# Tuning a nanobody against a 1,4-alpha-glucan branching enzyme

The target is the 1,4-alpha-glucan branching enzyme of an unclassified Mesorhizobium, or possibly one domain of it.

Target sequence: MSEAMTTSNHEVIRAWIEAREGRPAVVAAQGKAATLRVDFGEGDEDLRPIEWEDFFKFLDDNNLAFVHQDMTAEGITSRFNKFVPRE

Starting nanobody, numbered sequentially and not by an antibody scheme: QVQLQESGGGLVQPGGSLRLSCAASGFTFSSIAMSWVRQAPGEGREWVSVIFVRNGVTYYVDSVKGRFTIARDNVKNTLYLLMDSLKSDDTAVYYCAKDEARRGGGFEEYWGQGTQVTVSS

Structure prediction before any mutation:
């Protein structure tokens, strides 16, 4: 439960994010290395909201996977996530 | 206060090797993941590698696979990046980052000051 899990499945990713009141976003970066983020509404000025269609297109086009922790060691819902290259 | 300090950068010729280190002080939380991120002149930050603390799983950006190795010394709680076969494109400031768990299921990312790696042709 506390271990991070990895997926590229769009429906699993969207459900995970929405269940935690997150929204799809990007952080501004030069070139193709722009990074996906999940925006939880905590006022990070670097995040730019995007539509789900663009989020998943970016994920697939850049061969990314979503790493997510579902529950903390204390048994509460976790917001930890990270995007990594697919293997 | 959490502080991360990178070291081991320098000037090296193409094909050379370097080992970067990241020492942490002031930690009071459980680490989830530890990462190396780099920023070349005039560019945005590029994620390089990550290690997940609990299961030891690692990931690398494609451009460094087979050349860079991320490693963690569990006794010293120190993160390393072993860089071999360095290329001019690897020239950047390299940052260590840690993701620490917070109460309520959140997390917080901490960053170091960076160490310069220069690969001169």
């Amino acid at each position: 439960m506390s271990e991070a899990m990895t997926t590229s499945n769009h429906e699993v990713i969207r459900a995970w994010i929405e269940a935690r009141e997150g929204r799809p976003a990007v952080v501004a970066a030069q070139g193709k290395a722009a990074t996906l983020r999940v925006d939880f509404g905590e006022g990070d000025e670097d995040l730019r909201p995007i539509e789900w269609e663009d989020f998943f297109k970016f994920l697939d086009d850049n061969n990314l996977a979503f790493v997510h922790q579902d529950m903390t060691a204390e048994g509460i819902t976790s917001r930890f996530n990270k995007f990594v290259p697919r293997e | 206060q959490v502080q991360l300090q990178e070291s081991g950068g320098g000037l090296v010729q193409p094909g050379g090797s370097l080992r970067l280190s990241c020492a942490a002080s002031g930690f009071t939380f459980s680490s989830i993941a530890m990462s190396w991120v780099r920023q070349a002149p005039g560019e945005g930050r590029e994620w390089v590698s990550v290690i997940f603390v609990r299961n030891g799983v690692t990931y690398y950006v494609d451009s460094v696979k087979g050349r860079f190795t991320i490693a963690r010394d569990n006794v010293k709680n120190t993160l390393y990046l072993l860089m071999d076969s360095l290329k001019s494109d690897d020239t950047a400031v390299y940052y260590c980052a840690k993701d620490e768990a917070r109460r309520g299921g959140g997390f917080e990312e901490y960053w170091g000051q960076g160490t310069q790696v220069t690969v001169s042709s």

All structures and effects on binding here are computed, reflecting a prediction model's judgment of the interface rather than any measurement.

## 1. Gly105Gln

Problem: Gly105, in the binder's CDR3 loop, forms a backbone-to-backbone hydrogen bond with target Arg79. What happens when it becomes glutamine?

Solution: The mutant is a poorer predicted binder, so the starting design remains the running best. The model cannot place it reliably. The loop may need glycine's flexibility or small size to meet the target.

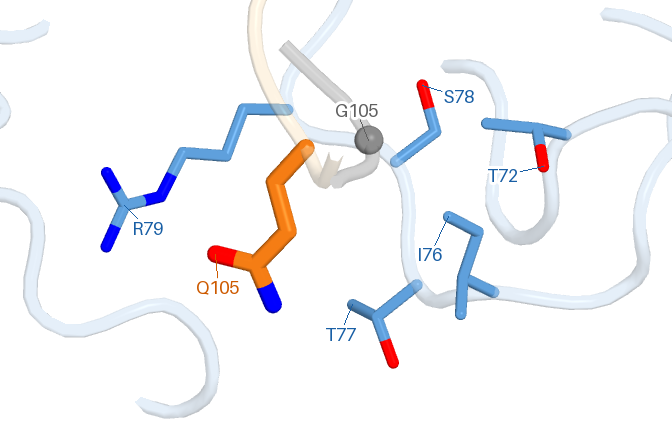
Gly105Gln near target Ile76 to Arg79, with the old residue gray, the new side chain orange and target residues blue. In every panel, a dashed line is a polar contact in that particular model; the text goes by what most predictions agree on, which may be fewer bonds.

## 2. Ala33Met

Problem: Ala33 in CDR1 grazes target Phe80 and Lys82. How does the longer methionine fare?

Solution: It is predicted to diminish binding sharply, and alanine stays. No dependable binding geometry emerges, perhaps because the space holds little more than a methyl group.

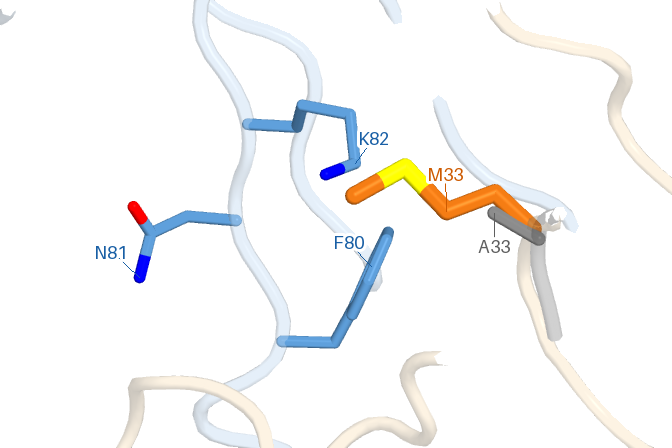
Ala33Met laid onto the earlier design's pose, beside target Phe80, Asn81 and Lys82.

## 3. Phe52Leu

Problem: Phe52 in CDR2 rests against target Ala4, Val67 and Phe80. What does leucine do here?

Solution: The mutant is a better predicted binder and becomes the running best. Leu52 keeps only the Val67 contact, while binder Arg54 gains a hydrogen bond to target Ser2 and binder Tyr59 settles against target Thr6. A smaller hydrophobic side chain may let its neighbors seat more closely.

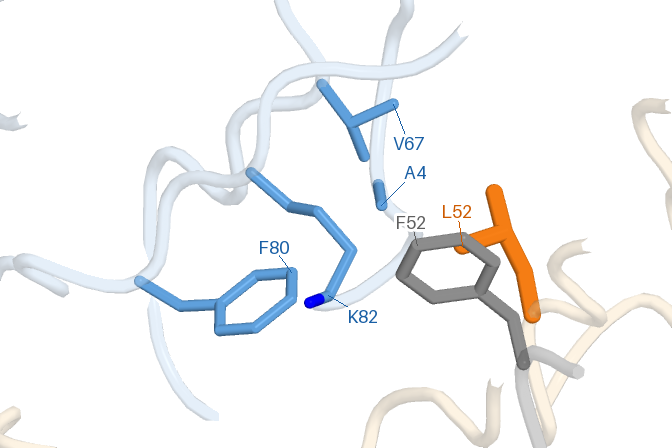
Phe52Leu among target Ala4, Val67, Phe80 and Lys82.

## 4. Asn55Tyr

Problem: Asn55 in CDR2 lightly brushes target Glu3 and Ala4. What is the effect of tyrosine?

Solution: By the model, this mutant is far less likely to bind, and it is dropped. Its placement is uncertain, but the ring could crowd the target's N-terminal segment.

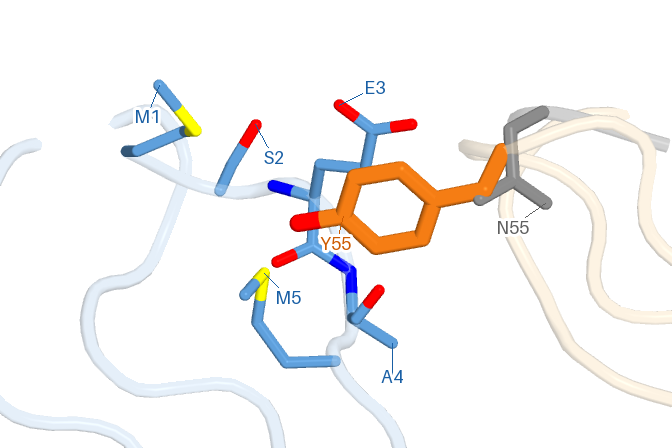
Asn55Tyr laid onto the earlier design's pose, beside target Met1 to Met5.

## 5. Phe29Ser + Ile32Leu + Arg54Lys

Problem: In CDR1, Phe29 has no consistent target contact and Ile32 leans on target Phe80. In CDR2, Arg54 hydrogen-bonds to target Ser2. What comes of changing all three?

Solution: The combination is predicted to boost binding greatly, and all three mutations enter the running best. Ser29 still lacks a steady partner, Leu32 still meets Phe80, and Lys54 keeps the Ser2 bond while lying against target Glu3. Leucine's different branching may fit the aromatic ring better, though this mutant alone cannot apportion the credit.

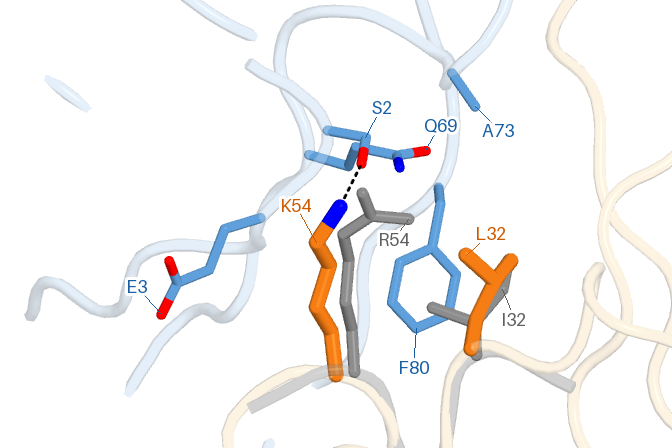
Arg54Lys and Ile32Leu with target Ser2, Glu3, Gln69 and Phe80.

## 6. Leu32Tyr + Val50Tyr + Tyr59Gln

Problem: Binder Leu32 contacts target Phe80. In CDR2, Val50 sits against target Lys82 and Val84, while Tyr59 hydrogen-bonds to target Thr6 and covers Thr6, Val67 and Val84. How does redistributing the aromatic rings turn out?

Solution: The result is a much poorer predicted binder and is not kept. The model finds no convincing arrangement. The new rings may overfill the interface, and glutamine may lose the broad contact at position 59, but these effects cannot be separated.

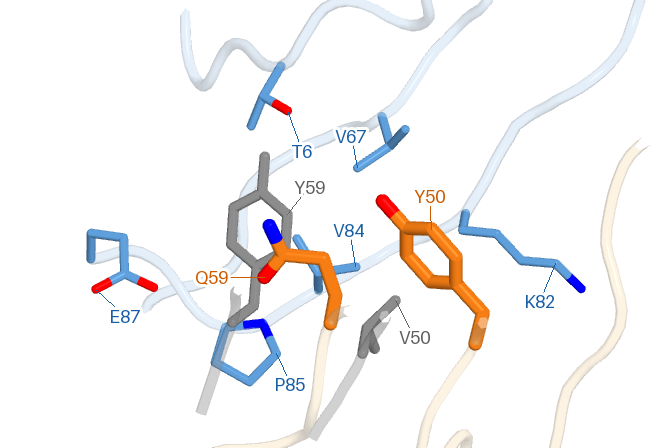
Tyr59Gln and Val50Tyr with target Thr6, Val67, Lys82 and Val84.

## 7. Leu32Ile + Val57Thr + Asp99Ser

Problem: Binder Leu32 and CDR3's Asp99 both touch target Phe80, and Asp99 forms a salt bridge with target Lys82. Val57 in CDR2 has no lasting target contact. What do these mutations do together?

Solution: They are predicted to diminish binding severely, leaving the running best unchanged. The new contacts cannot be read reliably. Losing the negative charge opposite Lys82 is a plausible cause, although either other mutation could contribute.

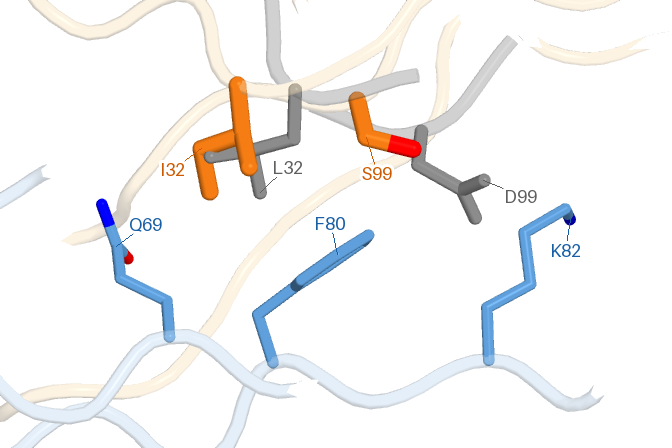
Leu32Ile and Asp99Ser with target Gln69, Phe80 and Lys82.

## 8. Gly105Leu

Problem: Binder Gly105 holds target Arg79 through a main-chain hydrogen bond. How does a hydrophobic leucine compare?

Solution: Binding becomes far less likely, by the model, so glycine stays. As with glutamine, no trustworthy pose appears. That polar and nonpolar replacements both suffer points to size or backbone shape.

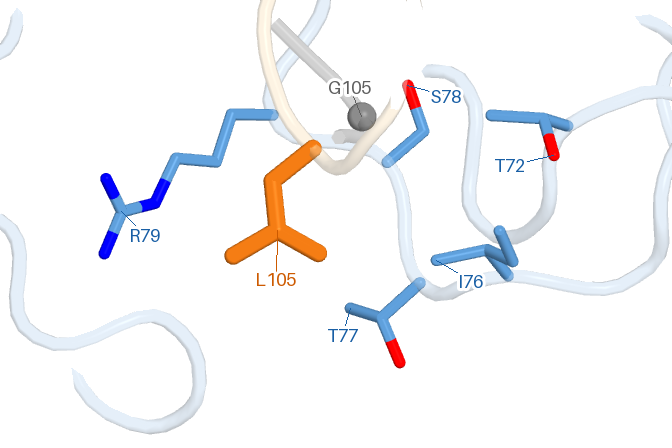
Gly105Leu beside target Thr72 and Ile76 to Arg79.

## 9. Leu32Ile

Problem: Binder Leu32 lies against target Phe80. What happens when it alone returns to isoleucine?

Solution: The mutant is a far poorer predicted binder, and leucine is retained. Ile32 still contacts Phe80, so the contact itself does not explain the gap; branching next to the backbone may give a worse fit. This suggests that leucine matters to the gain in mutant 5, and that its loss could suffice to explain mutant 7.

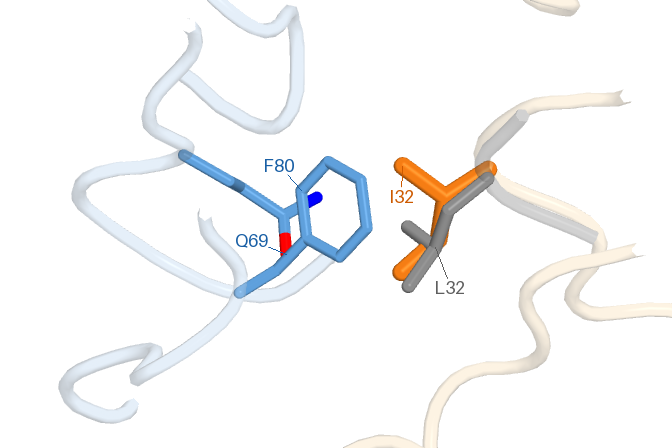
Leu32Ile beside target Gln69 and Phe80.

## 10. Ala33Trp

Problem: Binder Ala33 makes only glancing contact with target Phe80 and Lys82. What does tryptophan bring?

Solution: It is predicted to diminish binding greatly and is discarded. The model cannot settle on a complex. Together with the methionine result, this suggests that the light contact conceals a tight space.

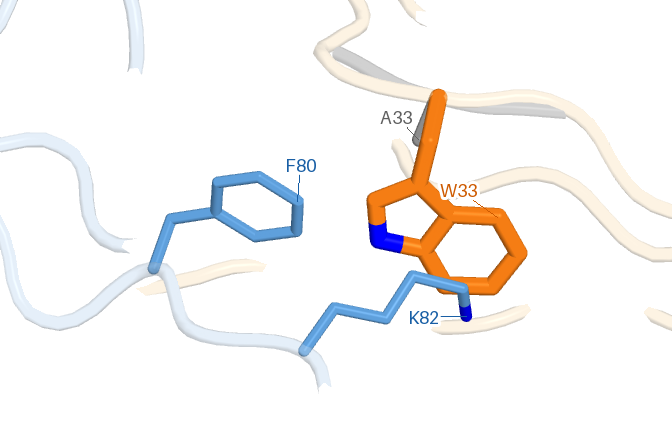
Ala33Trp laid onto the earlier design's pose, beside target Phe80 and Lys82.

## 11. Gly104Ile

Problem: Gly104 in CDR3 skims target Ile76, Thr77 and Arg79. How does isoleucine do there?

Solution: The mutant is less likely to bind, by the model, and the running best stands. Ile104 only brushes Ile76 and Thr77, although binder Ser35 gains a hydrogen bond to target Lys82. Isoleucine may restrict the loop while adding little packing in return.

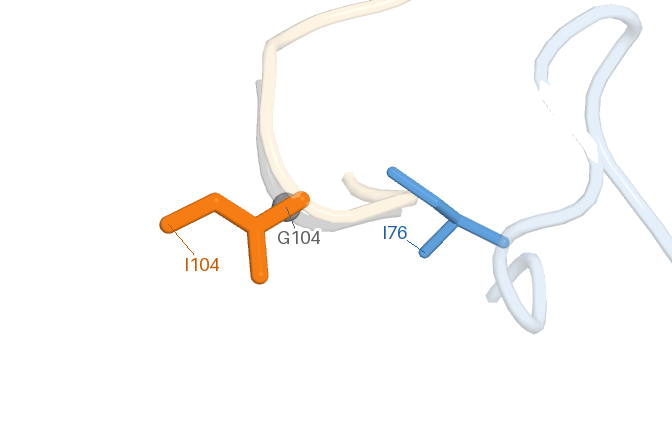
Gly104Ile beside target Ile76.

## 12. Gly105Trp

Problem: The backbones of binder Gly105 and target Arg79 share a hydrogen bond. What follows from introducing tryptophan?

Solution: This is a much poorer predicted binder, and it is set aside. Trp105 keeps the bond and lies against target Arg20, Thr77 and Arg79, while binder Trp47 gains contact with target Lys82. These contacts do not explain the decline. Strain from replacing glycine would fit all three substitutions seen here.

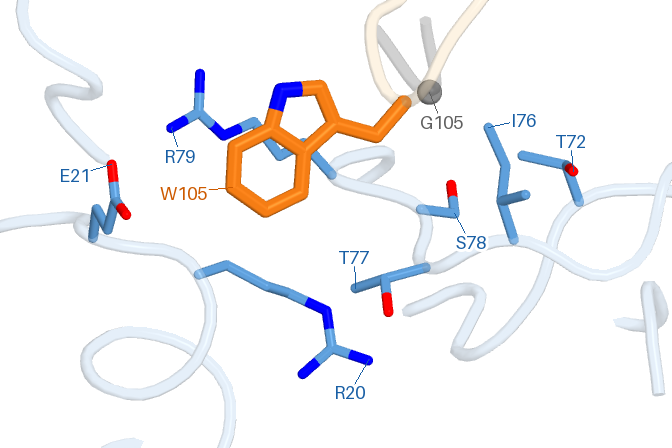
Gly105Trp with target Arg20, Glu21 and Ile76 to Arg79.

## 13. Val50Asp + Thr58Asn + Gly104Trp

Problem: Binder Val50 nestles against target Lys82 and Val84. Thr58 in CDR2 just reaches target Glu87, and binder Gly104 grazes target Ile76, Thr77 and Arg79. What is the combined effect of replacing them?

Solution: The set is predicted to diminish binding steeply and is not carried forward. The nanobody shifts on the target, leaving Asp50 in faint contact with Lys82, and Asn58 and Trp104 without steady partners. Binder Lys54 loses its hydrogen bond to target Ser2, and binder Asn55 loses its bond and packing with target Glu3. A charge at a hydrophobic contact or bulk in CDR3 could be responsible.

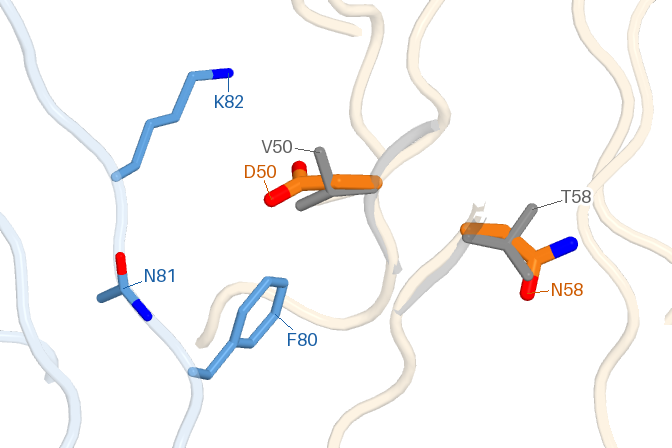
Val50Asp and Thr58Asn, with the old binder laid onto the new pose, and target Phe80, Asn81 and Lys82.

## 14. Tyr59Lys

Problem: Binder Tyr59 spans target Thr6, Val67 and Val84 and hydrogen-bonds to Thr6. How does lysine compare?

Solution: Lysine makes a poorer predicted binder, so tyrosine remains. Lys59 still touches Thr6 and Val84 and adds a salt bridge to target Glu87, but loses the hydrogen bond and the Val67 contact. Elsewhere, binder Ser35 bonds to target Lys82, binder Trp47 meets target Pro85, and binder Arg102 loses its salt bridge to target Glu42. Tyrosine's ring and hydroxyl seem worth more than the new charge pair.

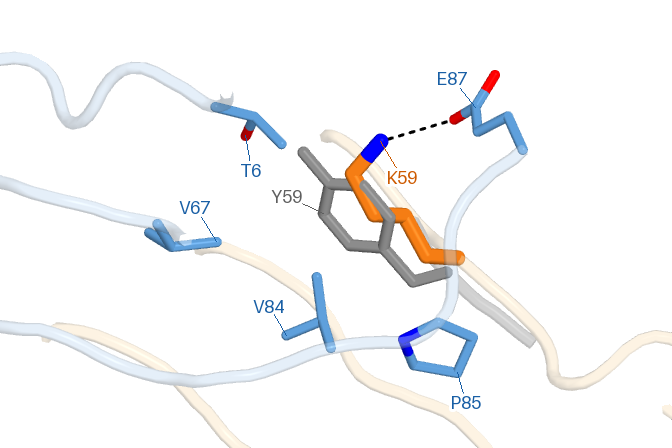
Tyr59Lys with target Thr6, Val67, Val84 and Glu87.

## 15. Gly106Ala

Problem: Gly106 in CDR3 has marginal contact with target Arg79. What does an added methyl group do?

Solution: By the model, the mutant is about as likely to bind as the running best, which stays in place. Ala106 has no persistent target contact, and the salt bridge from binder Arg102 to target Glu42 disappears. Neither interaction appears essential.

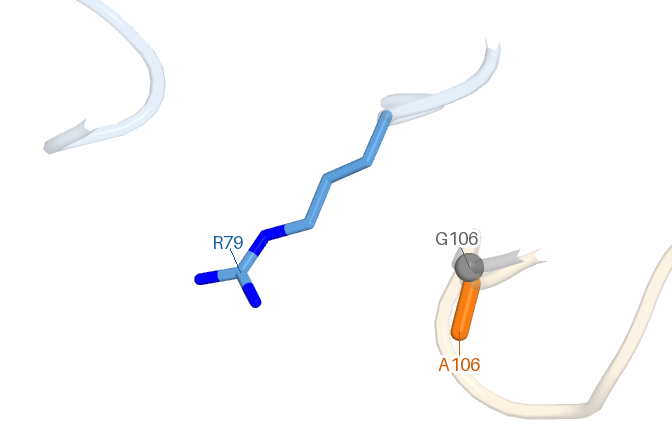
Gly106Ala beside target Arg79.

## 16. Asp99Lys + Gly104Arg + Gly105Ile

Problem: Binder Asp99 touches target Phe80 and pairs with target Lys82. Binder Gly104 skims target Ile76, Thr77 and Arg79, and binder Gly105 bonds to the Arg79 backbone. How does this more positive CDR3 behave?

Solution: It is far less likely to bind, by the model, and none of the mutations is kept. No reliable complex results. Lys99 may repel Lys82, and both glycines have already been sensitive to replacement, so the blame may be shared.

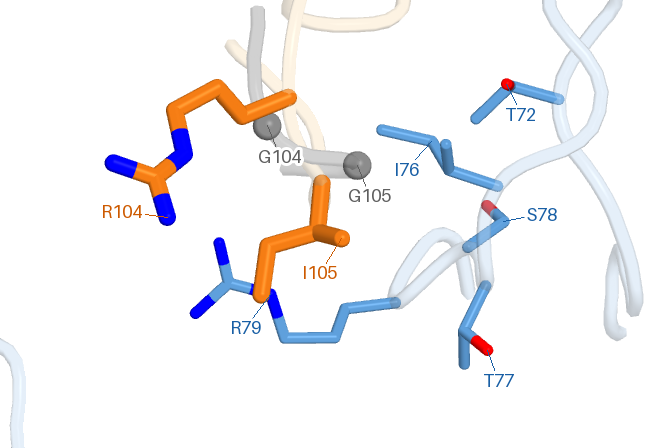
Gly105Ile and Gly104Arg laid onto the earlier design's pose, beside target Thr72 and Ile76 to Arg79.

## 17. Glu108Lys

Problem: Glu108 in CDR3 makes no sustained contact with the target. What does reversing its charge do?

Solution: The mutation is predicted to boost binding and joins the running best. Lys108 also lacks a steady partner, but binder Ala33 now presses against target Lys82, and binder Ser35 hydrogen-bonds to it. Meanwhile binder Glu109 comes near the like-charged target Glu45, and binder Arg102 loses its bridge to target Glu42. The benefit is probably indirect, through loop shape or overall charge.

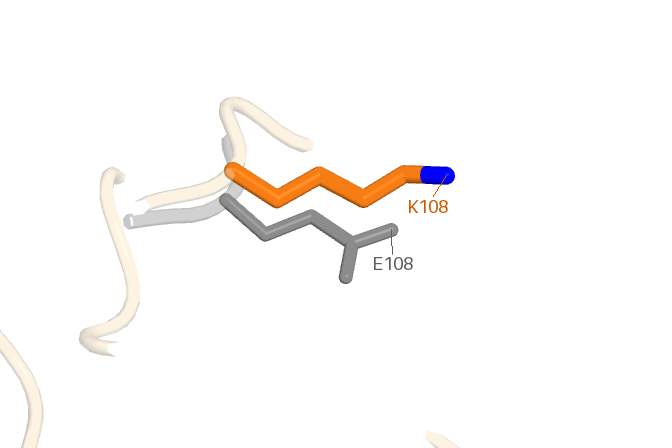
Glu108Lys, with no target residue close enough to be drawn.

## 18. Asn55Tyr

Problem: Binder Asn55 now rests against target Glu3 and hydrogen-bonds to it. How does tyrosine fare in this setting?

Solution: The mutant is a much poorer predicted binder, and asparagine stays. Its position on the target is unresolved, as in mutant 4. The same result in two backgrounds suggests that a compact polar side chain suits this spot better than a large ring.

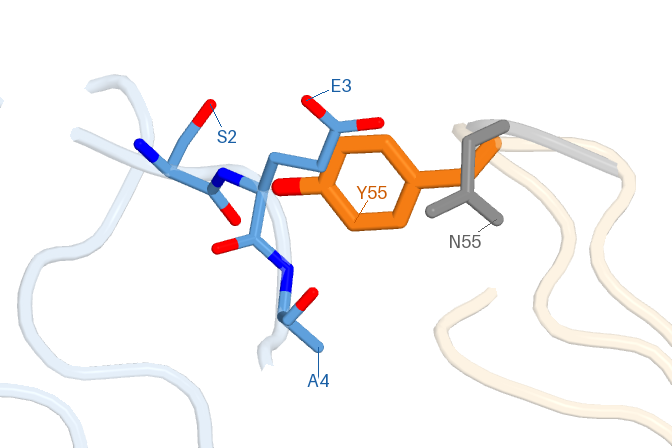
Asn55Tyr laid onto the earlier design's pose, beside target Ser2, Glu3 and Ala4.

## The overall best design

The best design carries Phe29Ser + Ile32Leu + Phe52Leu + Arg54Lys + Glu108Lys. It is a far better predicted binder than the start, with a confidently modelled interface.

Final sequence: QVQLQESGGGLVQPGGSLRLSCAASGFTSSSLAMSWVRQAPGEGREWVSVILVKNGVTYYVDSVKGRFTIARDNVKNTLYLLMDSLKSDDTAVYYCAKDEARRGGGFKEYWGQGTQVTVSS

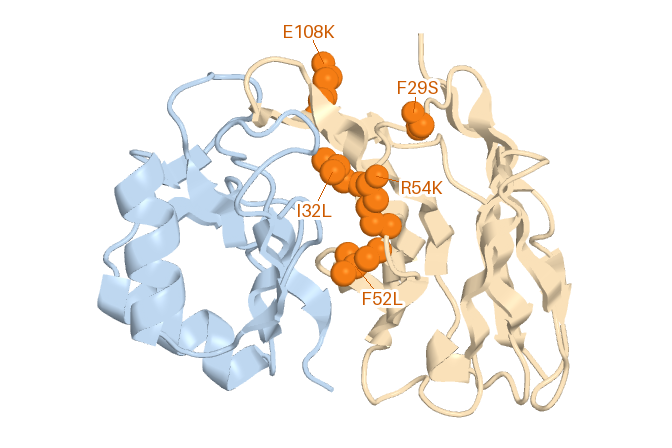
The whole final complex, with the target pale blue, the binder pale orange and side chains that differ from the start as orange spheres.

## What this target wants from a binder

The predictions favor closely fitted hydrophobic side chains over target Phe80, Val67 and Val84. Binder Leu32 and Phe107 cover Phe80, Leu52 meets Val67, and Val50 meets Val84. Leucine is preferred to isoleucine at position 32 and to phenylalanine at 52. Binder Tyr59 supplies both a broad ring and a hydrogen bond to target Thr6. Framework residues Trp47 and Val61 add contacts with target Thr35 and Pro85, respectively.

Target Lys82 is the polar center, receiving salt bridges from binder Asp99 and Glu109 and a hydrogen bond from binder Ser35. Glu109 also pairs with target Arg37. Acidic and small polar partners therefore look suitable here, although none of these positions is mutated alone.

The predictions also favor keeping the binder compact at Ala33, at Asn55 beside target Glu3, and at Gly104 and Gly105 beside target Arg79. They argue against bulk at these positions, even when it adds contacts, and against trading Tyr59 for a salt bridge.